Biochemist: Which surface of the target does this nanobody cover?

Structural biologist: A largely helical patch on a Rap1a immunity protein domain-containing protein, with aromatic and aliphatic side chains bordered by charged ones. Everything here is computed: effects on binding are inferred from models of the complex, not measured.

Biochemist: Here are the sequences, each numbered consecutively, without an antibody numbering scheme.

Target: MKKLLAALLFAASAASAQVTGNTLLDNIESNEYMLKSHALGYITGIFQFTRGTAHCSPDGVTFGQARDVVHNYLKIEPKYRHLDGYVIVVVVFGATWPCKGQI

Starting nanobody: QVQLQESGGGLVQPGGSLRLSCAASGSFDIILWMGWYRQAPGKQREQVATILGEGFTIYADSVKGRFTISRDNAKNTVYLQMNSLKPEDTAVYYCNAVSVDSGNTLSNSWGQGTQVTVSS

The two are predicted to dock like this:
């Protein structure tokens, strides 16, 4: 029982591995549609839920643009790819589409 | 928390140049974002330039080609080289930083501002 619980905890820890900038970059650039879709869903979920608070993108910005802005940052800044994907995405959106009078 | 100290503002003639500096100090793990905002009298604060990490830069359209942001991570200092200055660049320039601590918490910090005046 203790050894089985330890194995389950290791499996749960591995299965709960955090999405990082490395994960996002790999998934955006993957040849597998499911991985690309996961990255797009992750990025667009943050884009929609943080609109008006962490960023103020105009109405015409597409989900593809949001992904492309994140992708470009990840390609040129390897130093921070190990950080939480949420932190990277939120910071990139706030810098790209700042809210006037806020921050 | 992060404390920001600006320097380098002043009075300059149109077409002139200034270099702003902002040094960060205090308690933080990583400063992800450093940048400059400006506010003219009666206007909202607007982004001028931001640098994420070491080389990802974003500029307001009104300053592209004239202003250059750079960062010295060893000194936690951001610079704004302002060339070809115009009267419409007259404003208080504020340094801004977004930092992450060991608990993955984002913090947003502002300097006190430095006046830039462009007039003949």
């Amino acid at each position: 029982m203790k050894k089985l619980l330890a194995a389950l905890l290791f499996a749960a820890s591995a299965a709960s591995a955090q999405v990082t900038g490395n994960t996002l970059l790999d998934n955006i650039e993957s040849n597998e549609y499911m991985l690309k879709s996961h990255a797009l869903g992750y990025i667009t979920g943050i884009f929609q839920f943080t609109r008006g608070t962490a960023h103020c993108s105009p109405d015409g910005v597409t989900f593809g643009q949001a992904r492309d802005v994140v992708h470009n940052y990840l390609k040129i800044e390897p130093k921070y790819r190990h950080l939480d994907g949420y932190v990277i995405v939120v910071v990139v959106f706030g810098a790209t589409w700042p809210c006037k009078g806020q921050i | 928390q992060v404390q920001l100290q600006e320097s380098g503002g002043g009075l300059v003639q149109p077409g002139g140049s200034l270099r702003l500096s902002c040094a960060a100090s205090g308690s933080f793990d990583i400063i992800l974002w450093m940048g400059w905002y400006r506010q003219a009298p009666g206007k909202q604060r607007e982004q001028v330039a931001t640098i994420l990490g070491e080389g990802f830069t974003i500029y307001a359209d009104s300053v592209k080609g004239r202003f250059t942001i750079s960062r010295d991570n060893a000194k936690n200092t951001v610079y704004l080289q302002m060339n070809s200055l115009k009267p419409e660049d007259t404003a208080v320039y504020y340094c801004n930083a977004v930092s992450v601590d060991s608990g993955n918490t984002l913090s947003n910090s502002w300097g006190q501002g430095t006046q830039v005046t462009v007039s003949s």

What does the first round, G55->V + F56->G + N108->R, do?

Structural biologist: It gives a poorer predicted binder. In the starting design, G55 and F56 of CDR2 make backbone hydrogen bonds to target E77, and F56 lies against target Y73 and I76. N108 in CDR3 has no stable contact. The variant cannot be placed reliably. Losing the ring may matter, but the changes are not separated.

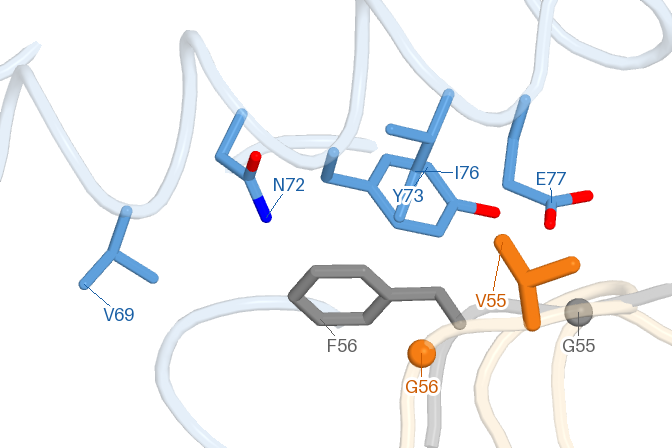
F56->G and G55->V near target Y73, I76 and E77, with old side chains gray, new ones orange and target residues blue. Each close-up shows one of several predicted models, with close polar atoms joined by dashes; the discussion ignores those that don't recur across predictions.

Biochemist: Back on the starting design, what about L52->F?

Structural biologist: Predicted binding is reduced. L52 in CDR2 nestles among target Y73, V91, V92 and A95, and with phenylalanine no dependable arrangement emerges. The ring keeps the hydrophobic character, so its bulk or shape may be the difficulty.

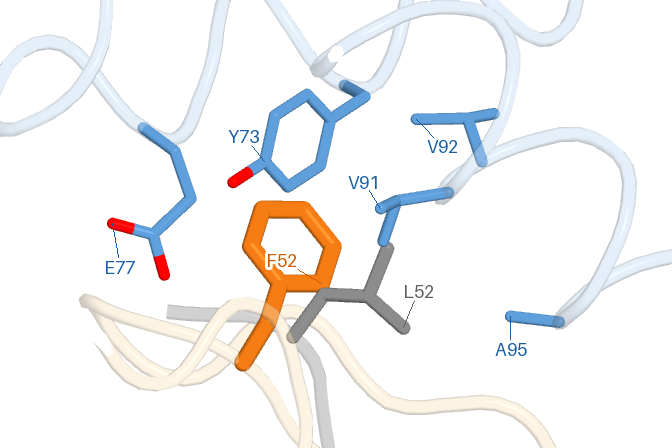
L52->F, laid onto the earlier pose, near target Y73, V91, V92 and A95.

Biochemist: And L52->K + F56->S + N104->Q?

Structural biologist: That comes out far behind in the prediction, with no trustworthy complex. A charged and a polar side chain replace hydrophobic ones facing target Y73, which plausibly suits that surface badly. N104 in CDR3, which hydrogen-bonds to target D84, also changes, so the blame cannot be assigned.

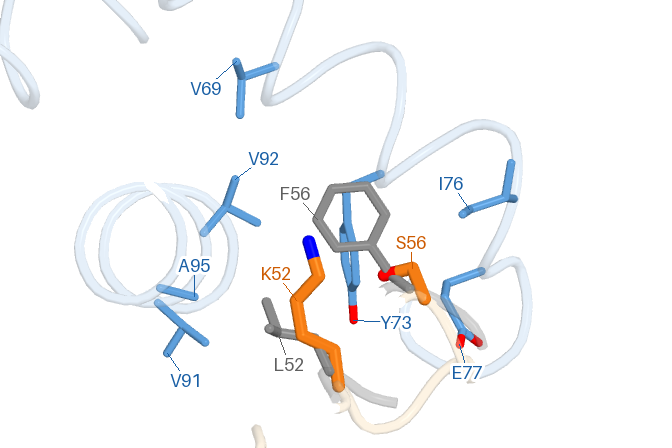
L52->K and F56->S, laid onto the earlier pose, near target Y73, I76, V91 and V92.

Biochemist: How does F28->D in CDR1 fare?

Structural biologist: It outperforms the starting design in silico and becomes the current lead. Neither side chain holds a lasting contact with the target, so contacts do not explain the gain. An indirect effect on the loop is possible.

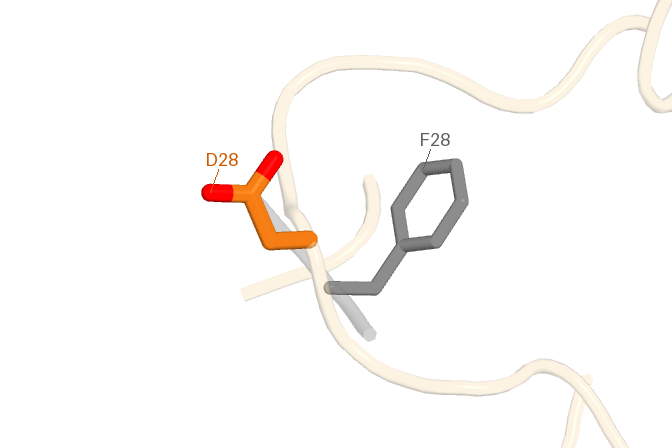
F28->D, with no target residue close enough to be drawn.

Biochemist: With D28 carried forward, what does F56->L do?

Structural biologist: It is predicted to impair binding. In the current lead, F56 spreads across target N72, Y73 and I76, whereas leucine reaches only I76. A broad, flat ring seems to cover this patch more fully.

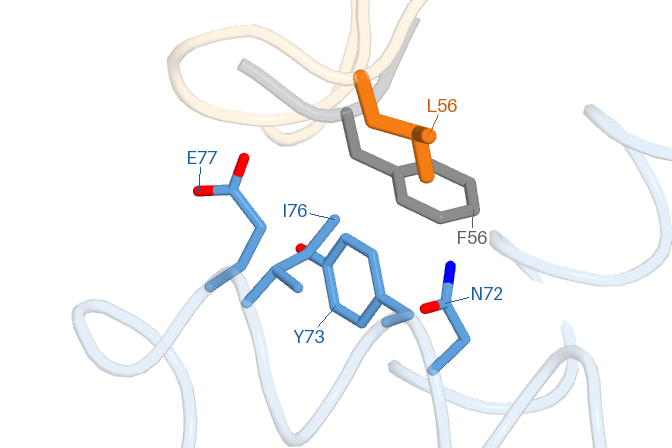
F56->L near target N72, Y73, I76 and E77.

Biochemist: What about L52->H + G55->Y + I58->W, all in CDR2?

Structural biologist: Predicted binding is sharply reduced. Rings replace the leucine in the hydrophobic patch, the glycine skimming target E77 and the isoleucine resting on target A95. Crowding is a reasonable guess, but the model finds no convincing placement in which to check it.

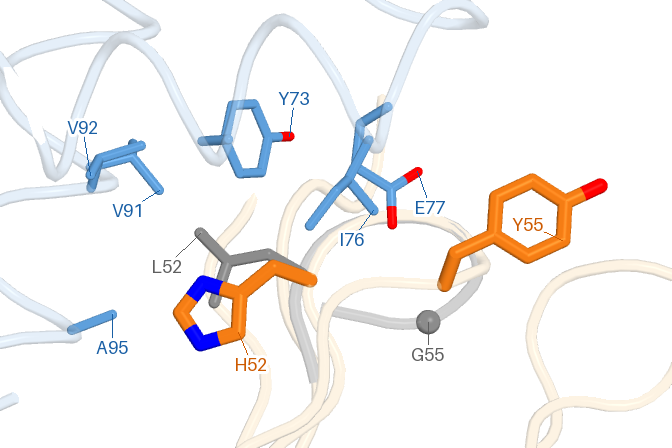
L52->H and G55->Y near target Y73, E77, V91 and A95.

Biochemist: And I30->T + L52->S + E54->D?

Structural biologist: The variant underperforms in silico, and it docks differently. In CDR1, T30 loses the contact I30 has with target Y80. S52 only grazes target V87 and V91. D54 lies against target L83, giving up E54's salt bridge to target K79 and backbone hydrogen bond to E77. With the whole binder shifted, no single cause stands out.

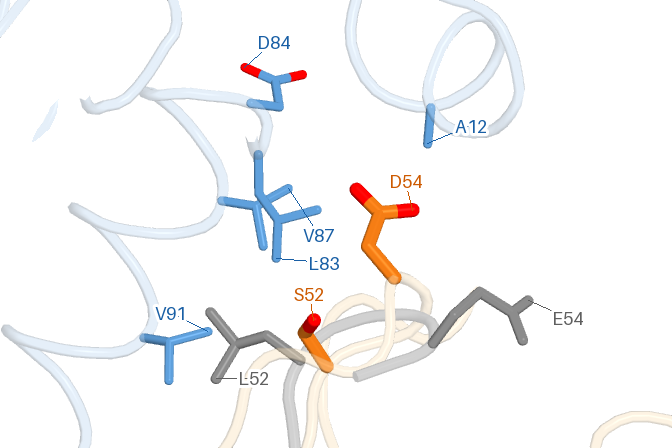
L52->S and E54->D, with the old binder laid onto the new pose, near target L83, D84, V87 and V91.

Biochemist: What happens with L52->A alone?

Structural biologist: It is a much poorer predicted binder, and its position on the target is uncertain. A methyl group cannot fill the space leucine occupies between target Y73, V91, V92 and A95. With these neighbours on the binder, that packing appears hard to spare.

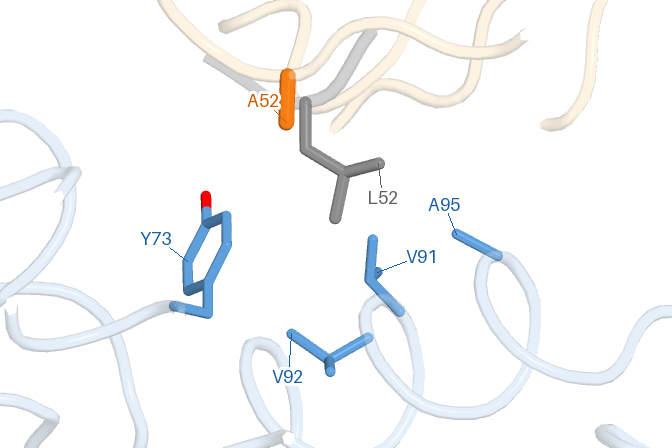
L52->A near target Y73, V91, V92 and A95.

Biochemist: How about L52->W + F56->Y + I58->W?

Structural biologist: That falls far behind in the prediction, without a credible docked structure. All the side chains grow, along the stretch facing target Y73, I76 and A95. Presumably there is too little room, though this says little about tyrosine at 56 by itself.

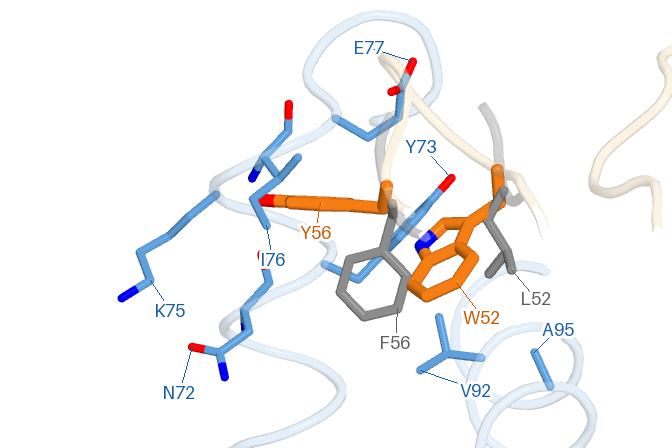
F56->Y and L52->W, laid onto the earlier pose, near target Y73, I76, V92 and A95.

Biochemist: What does N104->M do?

Structural biologist: Predicted binding is essentially unchanged, so N104 stays. Methionine gives up the hydrogen bond to target D84 but still lies against D84 and V87. That bond appears dispensable, or hydrophobic contact makes up for it.

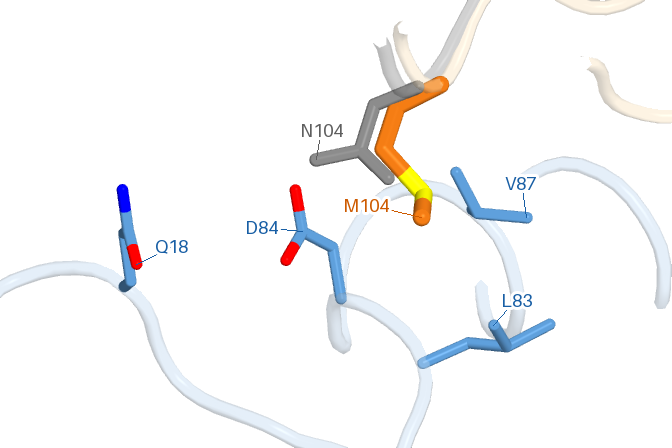
N104->M near target L83, D84 and V87.

Biochemist: And L32->T + G55->S + F56->L?

Structural biologist: It comes out level in the prediction, and the current lead stands. L32 in CDR1 sits against target Y80, L83 and V91, while threonine merely brushes the last two. L56 keeps target I76, both S55 and L56 hydrogen-bond to target E77, and binder V100 picks up target L83. Since F56->L alone falls behind, the accompanying changes seem to compensate, perhaps through those bonds.

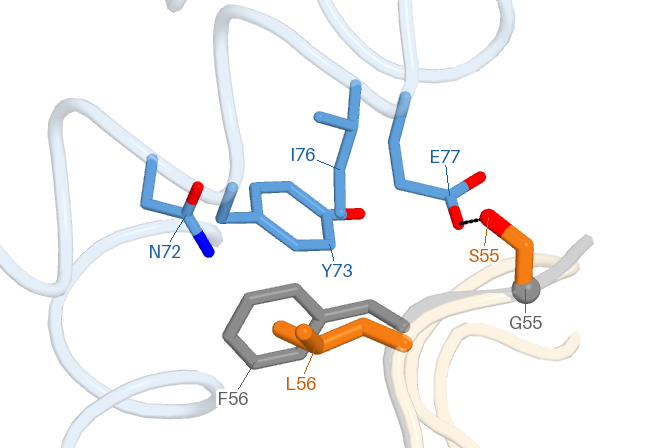
F56->L and G55->S near target N72, Y73, I76 and E77.

Biochemist: What about E54->H?

Structural biologist: It is predicted to impair binding severely, leaving no reliable model of the complex. Glutamate pairs with target K79 while its backbone bonds to target E77. Histidine lacks the negative charge, which suggests that the salt bridge helps locate CDR2.

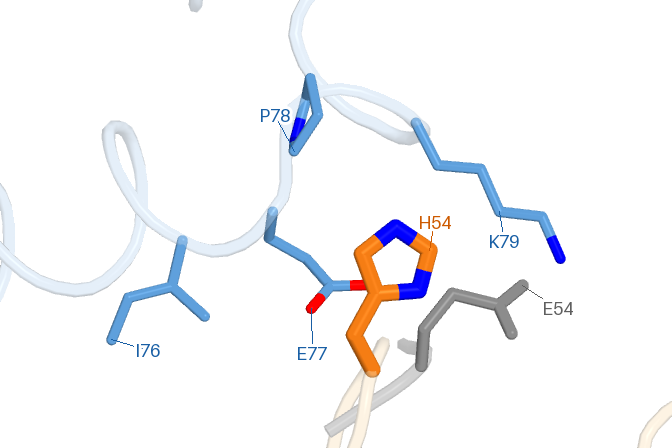
E54->H near target E77, P78 and K79.

Biochemist: How does L32->F fare?

Structural biologist: This is a poorer predicted binder. The ring keeps target Y80, L83 and V91 and adds V87 and I88, and binder I30 gains target L83. However, binder L52 loses target V91 and binder V100 loses target V87. The larger side chain seems to win its contacts at its neighbours' expense.

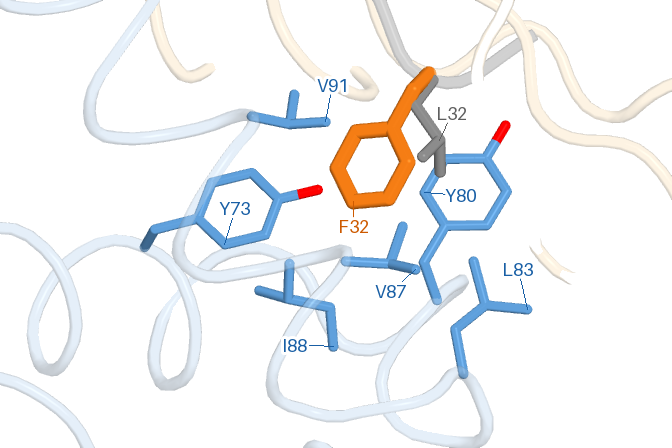
L32->F near target Y80, L83, V87, I88 and V91.

Biochemist: And G55->R?

Structural biologist: Predicted binding is improved, and this becomes the current lead. Where glycine scarcely reaches target E77, R55 makes a backbone hydrogen bond to it. A positive charge may suit that acidic neighbour, but no salt bridge appears, so a better-seated loop is the more direct inference.

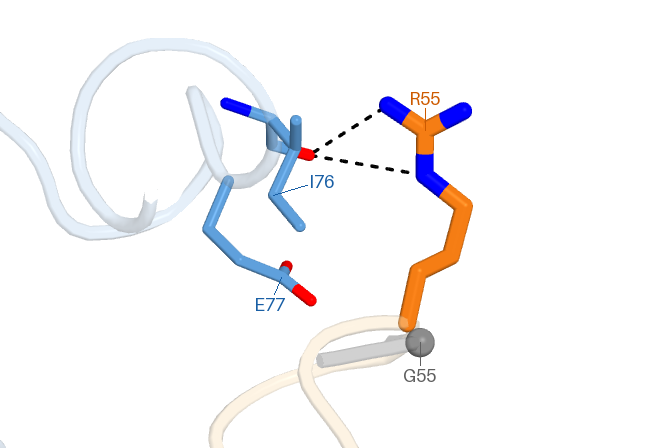
G55->R near target I76 and E77.

Biochemist: With D28 and R55 in place, what about L32->I + E54->D + I58->L?

Structural biologist: Predicted binding stays about the same, and none is kept. I32 retains target Y80 and V91 but loses L83, L58 retains target A95 but loses T96, and binder I31 gains a backbone hydrogen bond to target Y80. D54 preserves the K79 salt bridge and the backbone bond to E77, though it sits near E77's like charge. The shorter acid can apparently serve here.

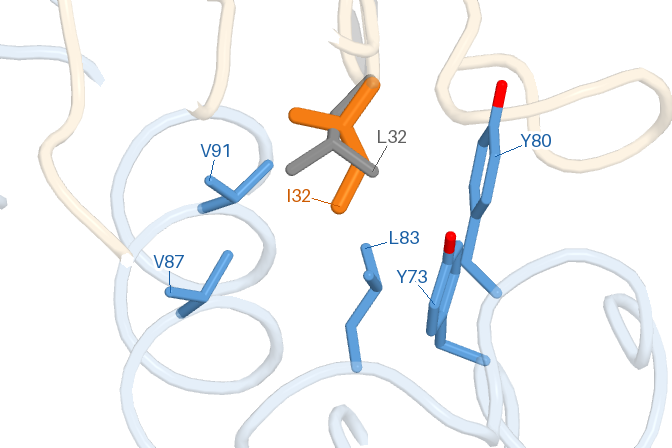
L32->I near target Y80, L83, V87 and V91.

Biochemist: What does G53->W do?

Structural biologist: It underperforms badly in silico, with no well-defined docking. This CDR2 glycine lies just within reach of target Y73, E77 and Y80. Tryptophan probably cannot fit there, or the loop needs glycine's backbone freedom.

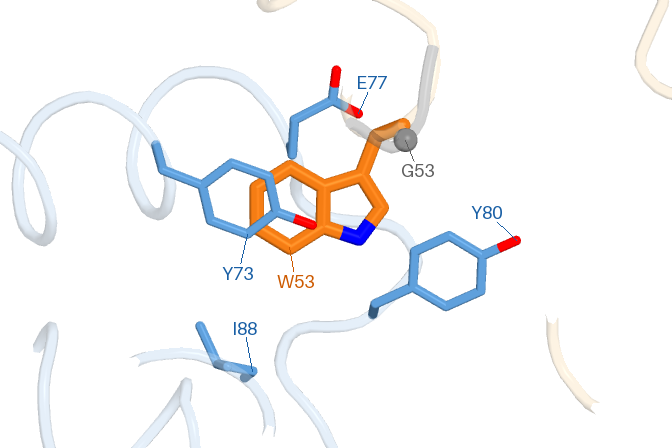
G53->W, laid onto the earlier pose, near target Y73, E77, Y80 and I88.

Biochemist: And W33->R + L52->A + I58->V?

Structural biologist: That comes out far ahead in the prediction and becomes the current lead. R33 in CDR1 keeps tryptophan's contacts with target V91, G94 and A95 and adds a hydrogen bond to the V91 backbone. A52 touches only target Y73, and V58 keeps target A95 but loses T96. Meanwhile binder T50 gains target A95, R55 gains I76, and F56 gains V92.

L52->A alone is strongly unfavorable in the prediction, so context matters, including perhaps R55, absent in that round. Smaller side chains may let the surrounding residues settle closer while arginine anchors them, but no change can take the credit individually.

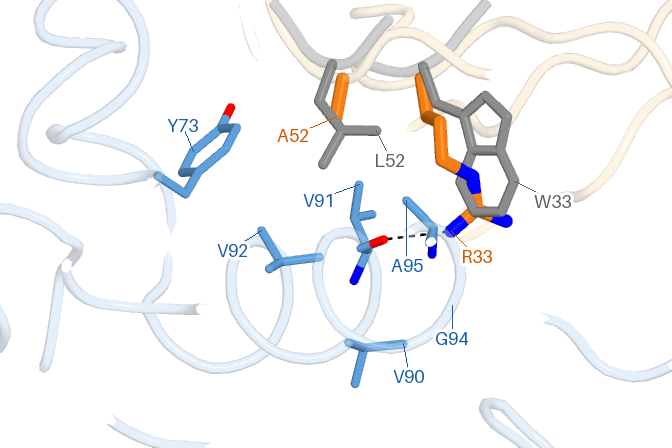
W33->R and L52->A near target Y73, V91, V92, G94 and A95.

Biochemist: Which design is best overall?

Structural biologist: That one, a far better predicted binder than the start, with a confidently modelled interface. It carries F28->D + W33->R + L52->A + G55->R + I58->V.

Final nanobody: QVQLQESGGGLVQPGGSLRLSCAASGSDDIILRMGWYRQAPGKQREQVATIAGERFTVYADSVKGRFTISRDNAKNTVYLQMNSLKPEDTAVYYCNAVSVDSGNTLSNSWGQGTQVTVSS

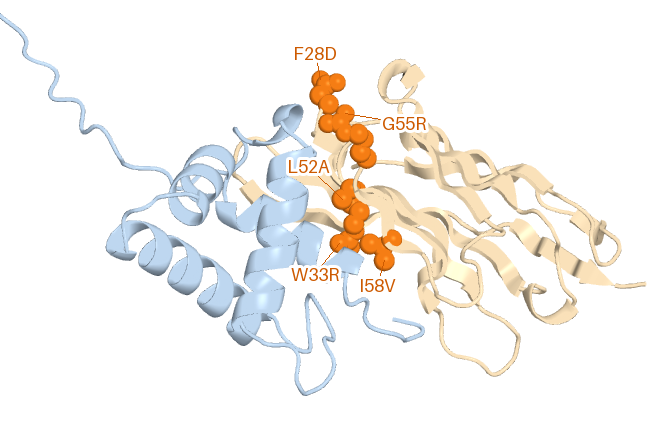
The whole final complex, with the target pale blue, the binder pale orange and side chains that differ from the start as orange spheres.

Biochemist: So what does this target want from a binder?

Structural biologist: The predictions favor close hydrophobic packing with polar anchors around it. On the binder, that means aliphatic side chains at 30 and 32 against target Y80, with 32 also reaching L83 and V91, and phenylalanine at 56 over target Y73, I76 and V92. They favor an acid at 54 for target K79, arginine at 55, and CDR2 backbone hydrogen bonds to target E77. Arginine at 33, bonding to the target V91 backbone, is favored as a set with small side chains at 52 and 58. Aspartate at 28 helps for unclear reasons.

Binder L106 on target V90 and V91, and framework R45 and Q47 bonding to the target backbone at G101 and A95, also contribute contacts, though none is varied. Position 104 accepts asparagine or methionine.

The predictions argue against rings at 32, 52 or 53, against losing the acid at 54, and against shrinking 52 or 56 without compensating changes nearby.